Researcher: What is the target?

Modeller: It is a bacterial DUF4258 domain-containing protein, possibly just one domain of it. The binder is a nanobody.

Researcher: These are the sequences, each numbered sequentially rather than by an antibody scheme.

Target: MINKYRQHAIKRMFERGITEFDIDLALSNGRVIEDYPNDYPLPSCLWLGYIGSRPIHIVFSDNHSFGERIIITVYEPNPTQWSEGFTTRVTS

Starting nanobody: QVQLVESGGGLVQAGGSLRLSCAASGFTFDDYIEGWYRQAPGKEREFVAAIDTVEGETYYADSVKGRFTISRDNAKNTVYLQMNSLKPEDTAVYYCAVSTYEGGITSFYTAYWGQGTQVTVSS

Here is the predicted structure of the unmutated complex.
């Protein structure tokens, strides 16, 4: 599986000092916490992973036909918006 | 506060055309997706078309490909949906939406929604 990055994701990674190596690390130590099966052009999901102790959310789509993972966005979850160890959205 | 104002809905005969507009304001994020969703009576809201502001990529549901065209006027911060060859099954309330990528590209998990505009296609 080869990571491909959308321009938005690259921008967020640059702003937050997150490298492609950090993304690989976060994807190696985490899990999917939400699924978006109706997303276009491909189904996507939200992943919770870690860079050391730093929690990172990654939104990605897997294109299994081409062995590619499309990284849509990356962010550090805000505890005012996420609870239960950054796995659950705080609904209004 | 995010504001999305739709216009251009109405009644049209099958085979006709309509152009929907959505003026967006009240947000400071610069990377987002604008799009259109629709909901017919008794059905779930479904994706129609979207355009992203970073790469300019457009997305269409299979049911509207070739008939609908989404475009954006950056100067007016307005998104248009040109709907041609309309069918009775296109009858729905059409919602403008703005989403940040945090809930996927075209999903509604993190979208801001307008109030909707009715499109009715008579046979």

Where is the site?

Modeller: It spans a helical stretch of the target carrying H8, K11 and R12, strand residues such as Y36, I72 and T73, and loop residues including R6, D39, Y40 and R89. Every structure and outcome here is computed by a prediction model, and none is measured at the bench. Each step is compared with the reference, the best design so far.

Researcher: What does I105S+Y109T do in the binder's CDR3?

Modeller: It underperforms the starting design in silico. I105 lies against the target's R6 and I72. Serine keeps the backbone hydrogen bond to target D39 and adds another bond to it, but gives up that packing. T109 only grazes target Y36, where the tyrosine rested. Binder E55 also loses its salt bridge to R6, while binder E102 gains a backbone bond to target R89. This step alone cannot apportion the blame.

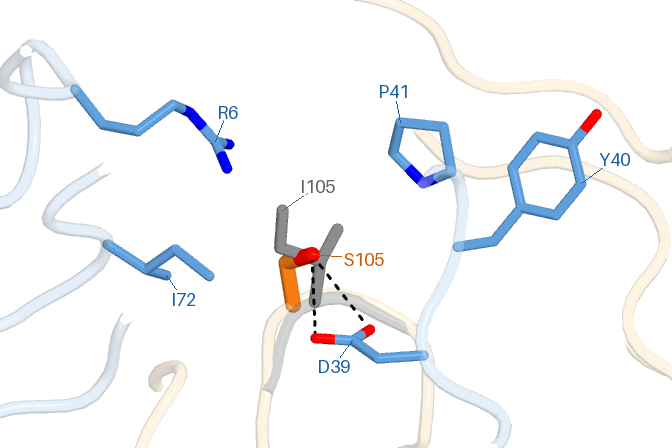
I105S near target R6, D39 and I72, with the old side chain gray, the new one orange and target residues blue. Dashes in these pictures mark polar contacts in a single prediction; only those that persist from model to model count as bonds in the text.

Researcher: And Y109T alone?

Modeller: It ties with the reference in silico and is not kept. Trading the ring's contact with target Y36 for a glancing approach to Y36 and R89 costs little. That points to I105S as the likely liability before, perhaps because serine cannot cover I72 and the stem of R6.

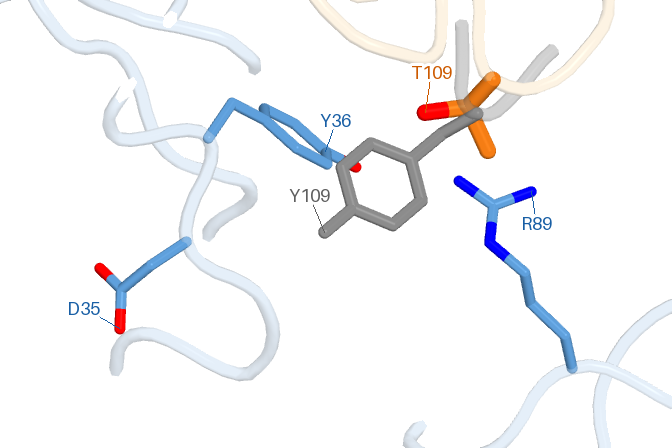
Y109T beside target Y36 and R89.

Researcher: How about D52E+Y109K, in CDR2 and CDR3?

Modeller: The pair outperforms in silico and becomes the reference. E52 keeps aspartate's salt bridge to target R6 with a longer side chain, and K109 lies along both Y36 and R89 of the target. Binder D30 gains a salt bridge to target R12, though it also nears the like-charged E15. Binder D31 loses its bridge to target K11, and binder V54 leaves target Q7. Neither replacement can take sole credit.

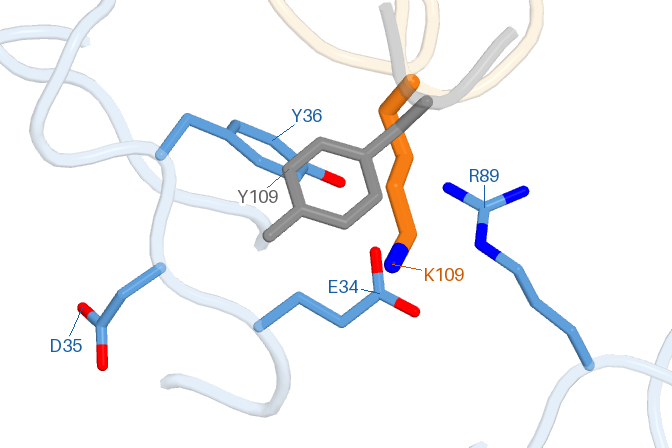
Y109K with target E34, Y36 and R89.

Researcher: What happens with G104V in CDR3?

Modeller: It underperforms by a wide margin in silico, and the model cannot place the binder with confidence. G104 just skims the target's Y36, D39, S44 and V59. I infer that there is no room for a branched side chain, or that the loop needs a backbone shape that glycine adopts easily.

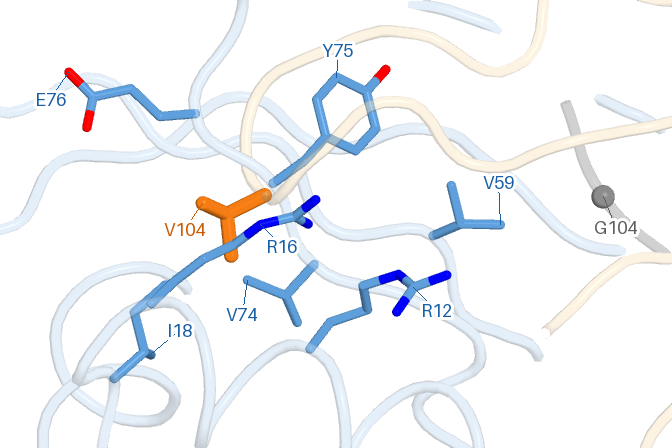
G104V laid onto the earlier design's pose, with target residues including R12, V59 and Y75.

Researcher: And Y101V, in the same loop?

Modeller: In silico it underperforms heavily, leaving no reliable docking. Y101 rests against the target's H8, I72 and T73, linking helix and strand. Valine is hydrophobic but probably too small to span that surface.

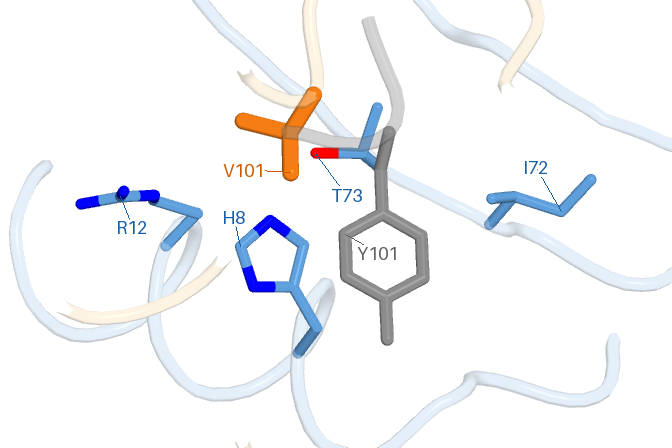
Y101V among target H8, R12, I72 and T73.

Researcher: What about S99G, near the start of CDR3?

Modeller: S99G outperforms in silico and is carried forward. Neither serine nor glycine has a lasting contact with the target, but binder S107 gains a hydrogen bond to target D39, and binder T110 gains one to target R89. Glycine may let the loop settle differently, an indirect effect.

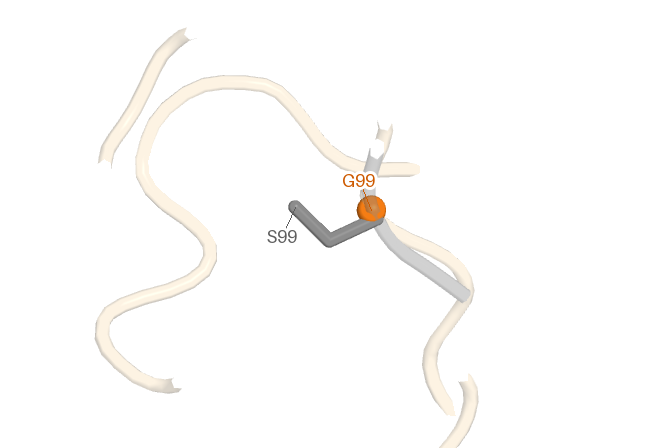
S99G, with no target residue close enough to be drawn.

Researcher: How does D30E+Y101L, in CDR1 and CDR3, fare?

Modeller: It underperforms severely in silico, with no trustworthy placement. In the reference, D30 forms salt bridges with target K11 and R12, and Y101 covers target H8, I72 and T73. Glutamate retains the charge, whereas leucine removes the flat ring. Given the valine result I suspect Y101L, but the effects are not separated.

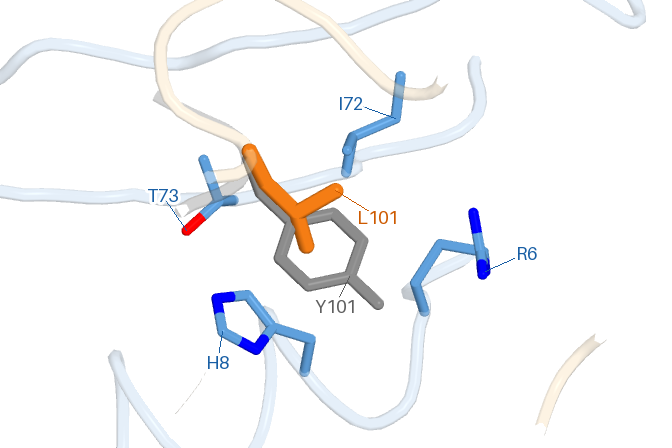
Y101L near target H8, I72 and T73.

Researcher: And D30Y+D31S, both in CDR1?

Modeller: That pair also underperforms greatly in silico, and the binding mode becomes uncertain. It removes D30's charge pairing with target K11 and R12, and changes D31, which touches and hydrogen-bonds to target H8. Losing acidity opposite a basic helix is a plausible cause, as is tyrosine's bulk.

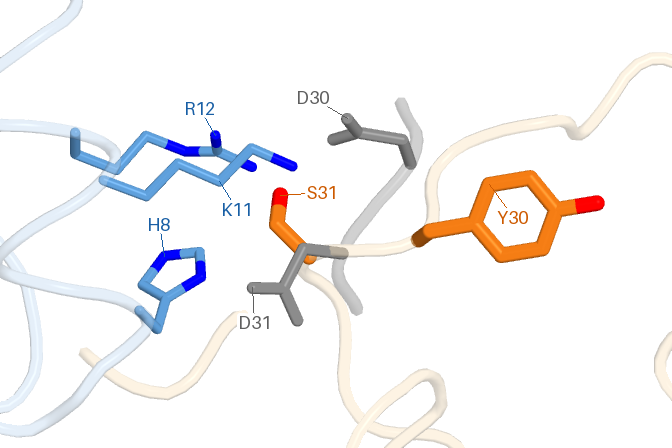
D30Y+D31S laid onto the earlier design's pose, facing target H8, K11 and R12.

Researcher: What does T106V do in CDR3?

Modeller: It underperforms sharply in silico. T106 hydrogen-bonds to target D39 and to the backbone of target Y40. Valine has nearly the same shape and keeps both the backbone bond to D39 and the contact with Y40, but it lacks the hydroxyl and loses the other bonds. Binder S107 loses a bond to D39 too, and binder D30 moves off target R12 and E15. Binder E55 gains a bond to the backbone of target Q7, yet the hydroxyl seems to matter far more.

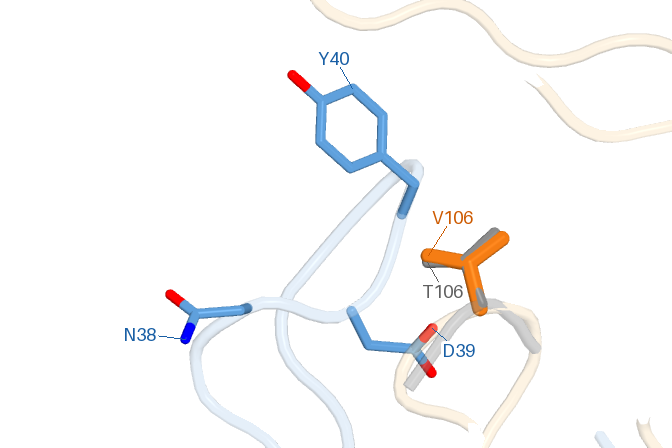
T106V against target N38, D39 and Y40.

Researcher: How about T100F+G103D, also in CDR3?

Modeller: The result is level with the reference in silico, so neither is kept. T100 brushes target H8, and phenylalanine finds no regular partner. D103 turns glycine's faint contact with target R89 into a salt bridge. However, binder S107 loses its bonds to target D39, and binder T110 its bond to R89, so gains and losses may cancel.

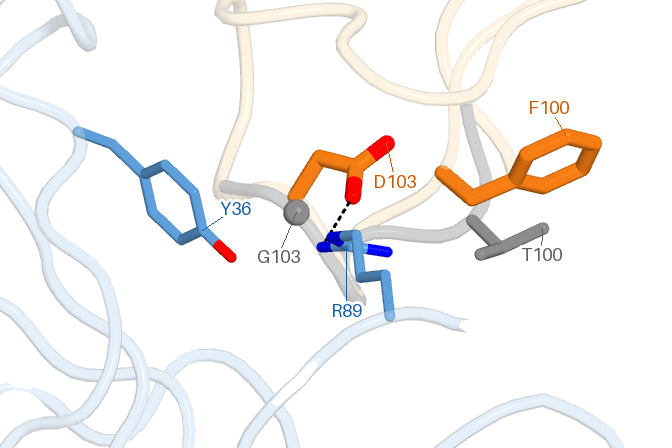
T100F+G103D with target Y36 and R89.

Researcher: And S107K?

Modeller: It underperforms markedly in silico, without a dependable bound arrangement. S107 in CDR3 sits against target Y36 and hydrogen-bonds to target D39. Lysine might seem a good partner for aspartate, but it is probably too long for a spot where serine bonds at close range.

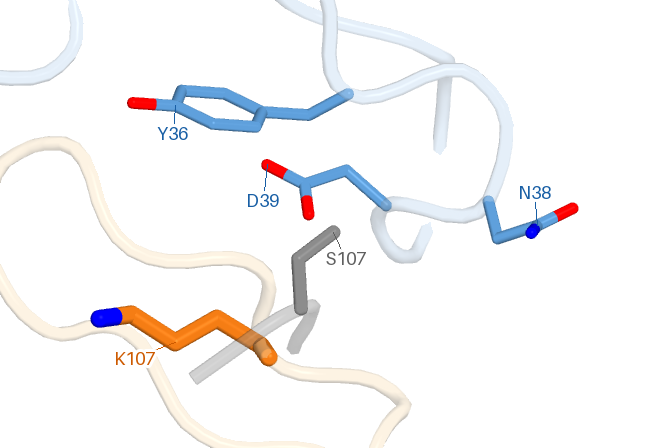
S107K beside target Y36, N38 and D39.

Researcher: What about T106Y?

Modeller: Tyrosine underperforms by a long way in silico, and the model no longer settles on a complex. It has a hydroxyl, but at the far end of a large ring, unlikely to reproduce threonine's bonds to target D39 and Y40. Together with valine, this suggests the position needs both small size and a hydroxyl near the backbone.

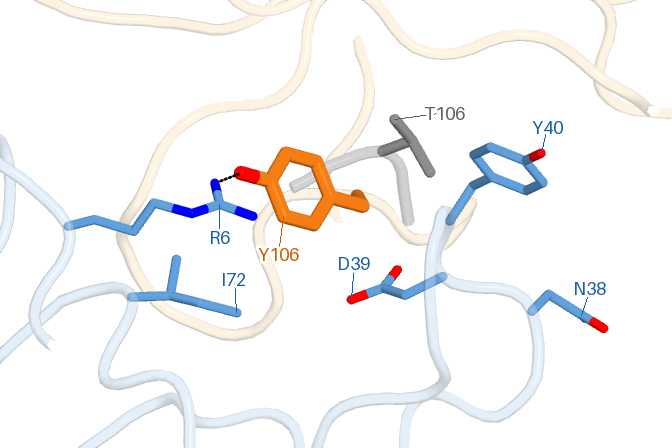
T106Y near target R6, D39, Y40 and I72.

Researcher: How does G103N compare?

Modeller: It underperforms in silico. Asparagine leans on target Y36, which glycine hardly reaches, and binder T110 gains contact with target R89. But binder K109 leaves Y36, and binder S107 loses its bonds to target D39, as it did with T100F+G103D. A side chain at 103 may disturb the loop, with asparagine offering no salt bridge in return.

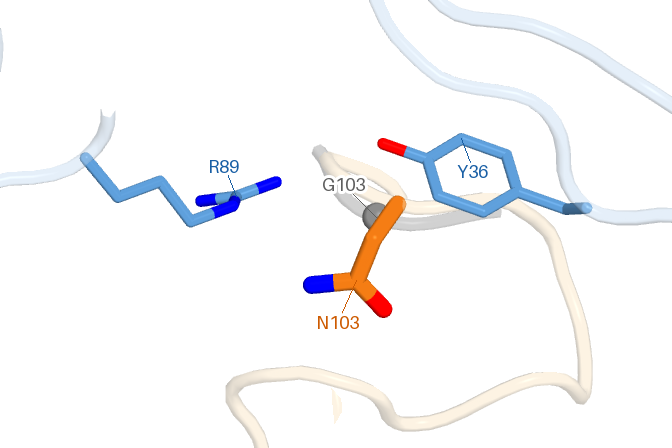
G103N next to target Y36 and R89.

Researcher: And D30S, in CDR1?

Modeller: D30S underperforms in silico. The salt bridges to target K11 and R12 disappear, and serine holds no stable contact. It escapes the like charge of target E15, but the attraction apparently outweighs that repulsion.

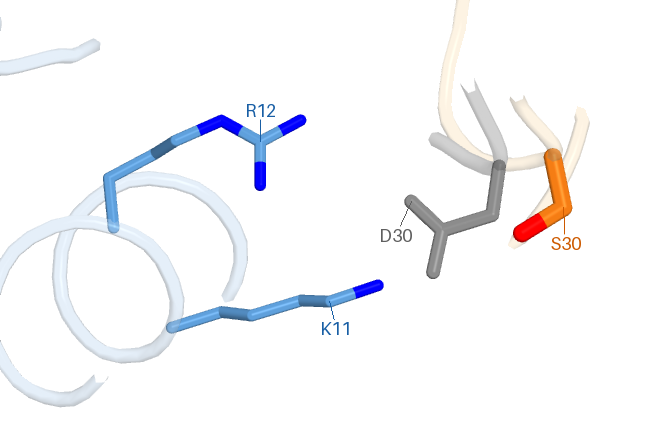
D30S opposite target K11 and R12.

Researcher: What if E52D restores the original CDR2 residue?

Modeller: The reversal underperforms in silico, which supports glutamate in this background. Both acids pair with target R6. With aspartate, binder D31 regains its bridge to target K11 and binder E55 bonds to the backbone of target Q7, while binder T110 loses its bond to target R89. These contacts do not clearly explain the drop.

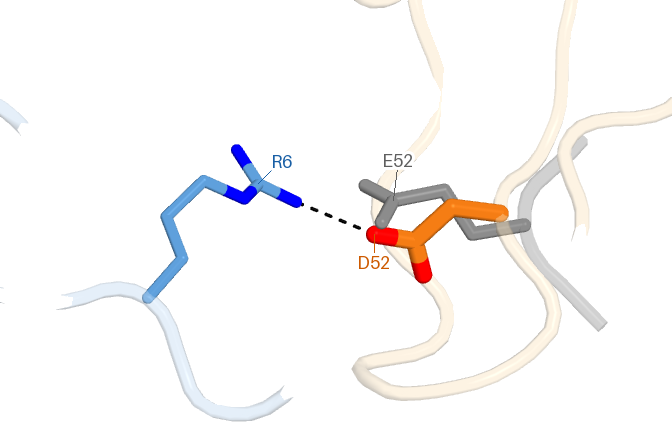
E52D with target R6.

Researcher: What does T110G do in CDR3?

Modeller: It outperforms in silico and becomes the reference. Threonine's hydrogen bond to target R89 goes, leaving glycine only a fleeting contact, but the backbone of binder E102 now bonds to R89. Removing the side chain may let that arginine and the loop fit together better.

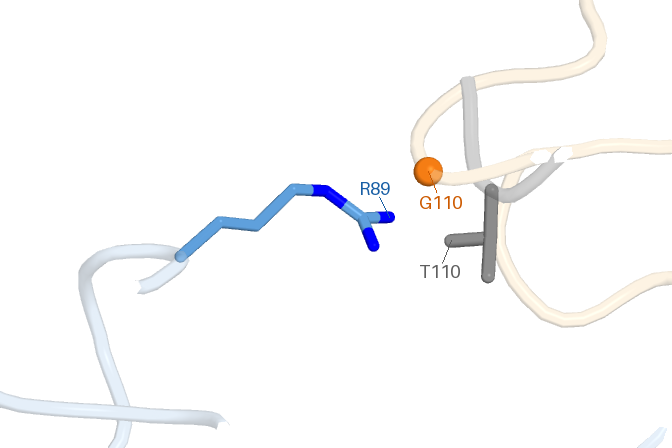
T110G near target R89.

Researcher: And Y101E?

Modeller: In silico it underperforms drastically, with no credible placement. Glutamate puts a charge where the ring covers target H8, I72 and T73. Like valine and leucine, it lacks a broad aromatic face, which is probably what this patch needs.

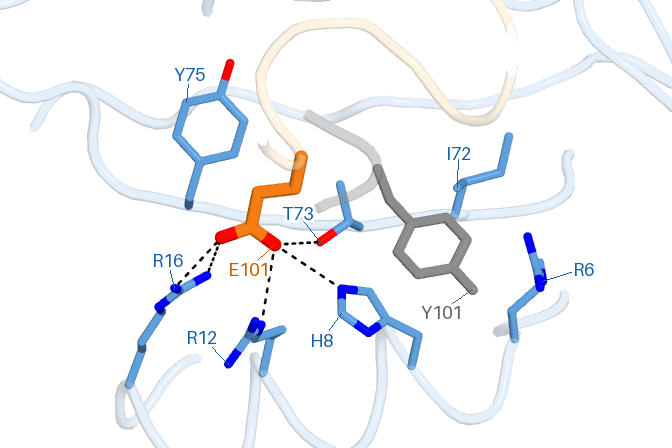
Y101E among target residues including H8, R12, I72 and T73.

Researcher: Which design is best overall?

Modeller: It is the one carrying D52E+S99G+Y109K+T110G. It far outperforms the start in silico and has a confidently predicted interface, though real binding is unknown.

Final nanobody: QVQLVESGGGLVQAGGSLRLSCAASGFTFDDYIEGWYRQAPGKEREFVAAIETVEGETYYADSVKGRFTISRDNAKNTVYLQMNSLKPEDTAVYYCAVGTYEGGITSFKGAYWGQGTQVTVSS

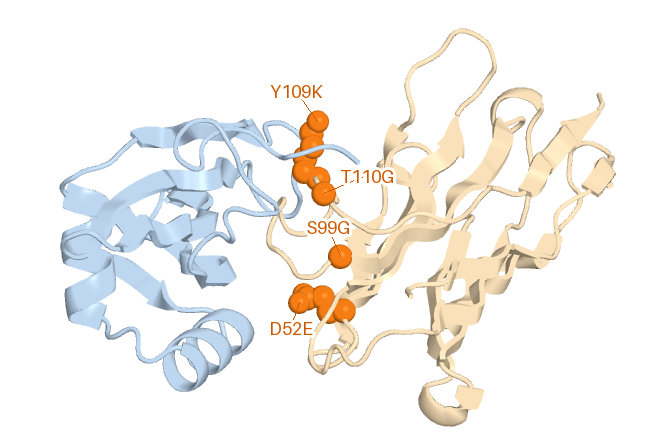
The whole final complex, with the target pale blue, the binder pale orange and side chains that differ from the start as orange spheres.

Researcher: So what does this target want from a binder?

Modeller: The predictions favor a CDR3 with aromatic Y101 over target H8, I72 and T73, hydrophobic I105 against target R6 and I72, and the small hydroxyl residues T106 and S107 bonding to the target's D39 loop. They favor acids opposite the target's basic residues: aspartate at binder 30 for R12, and glutamate at binder 52 for R6. Glycine is preferred at binder 99, 104 and 110, possibly for the loop's fit. Lysine is accommodated at binder 109, though its own contribution is not isolated.

They argue against removing the ring at 101, the hydroxyl at 106 or the charge at 30, and against adding bulk at 104, 106 or 107. A new contact is also of little predicted value when it comes with lost hydrogen bonds to target D39.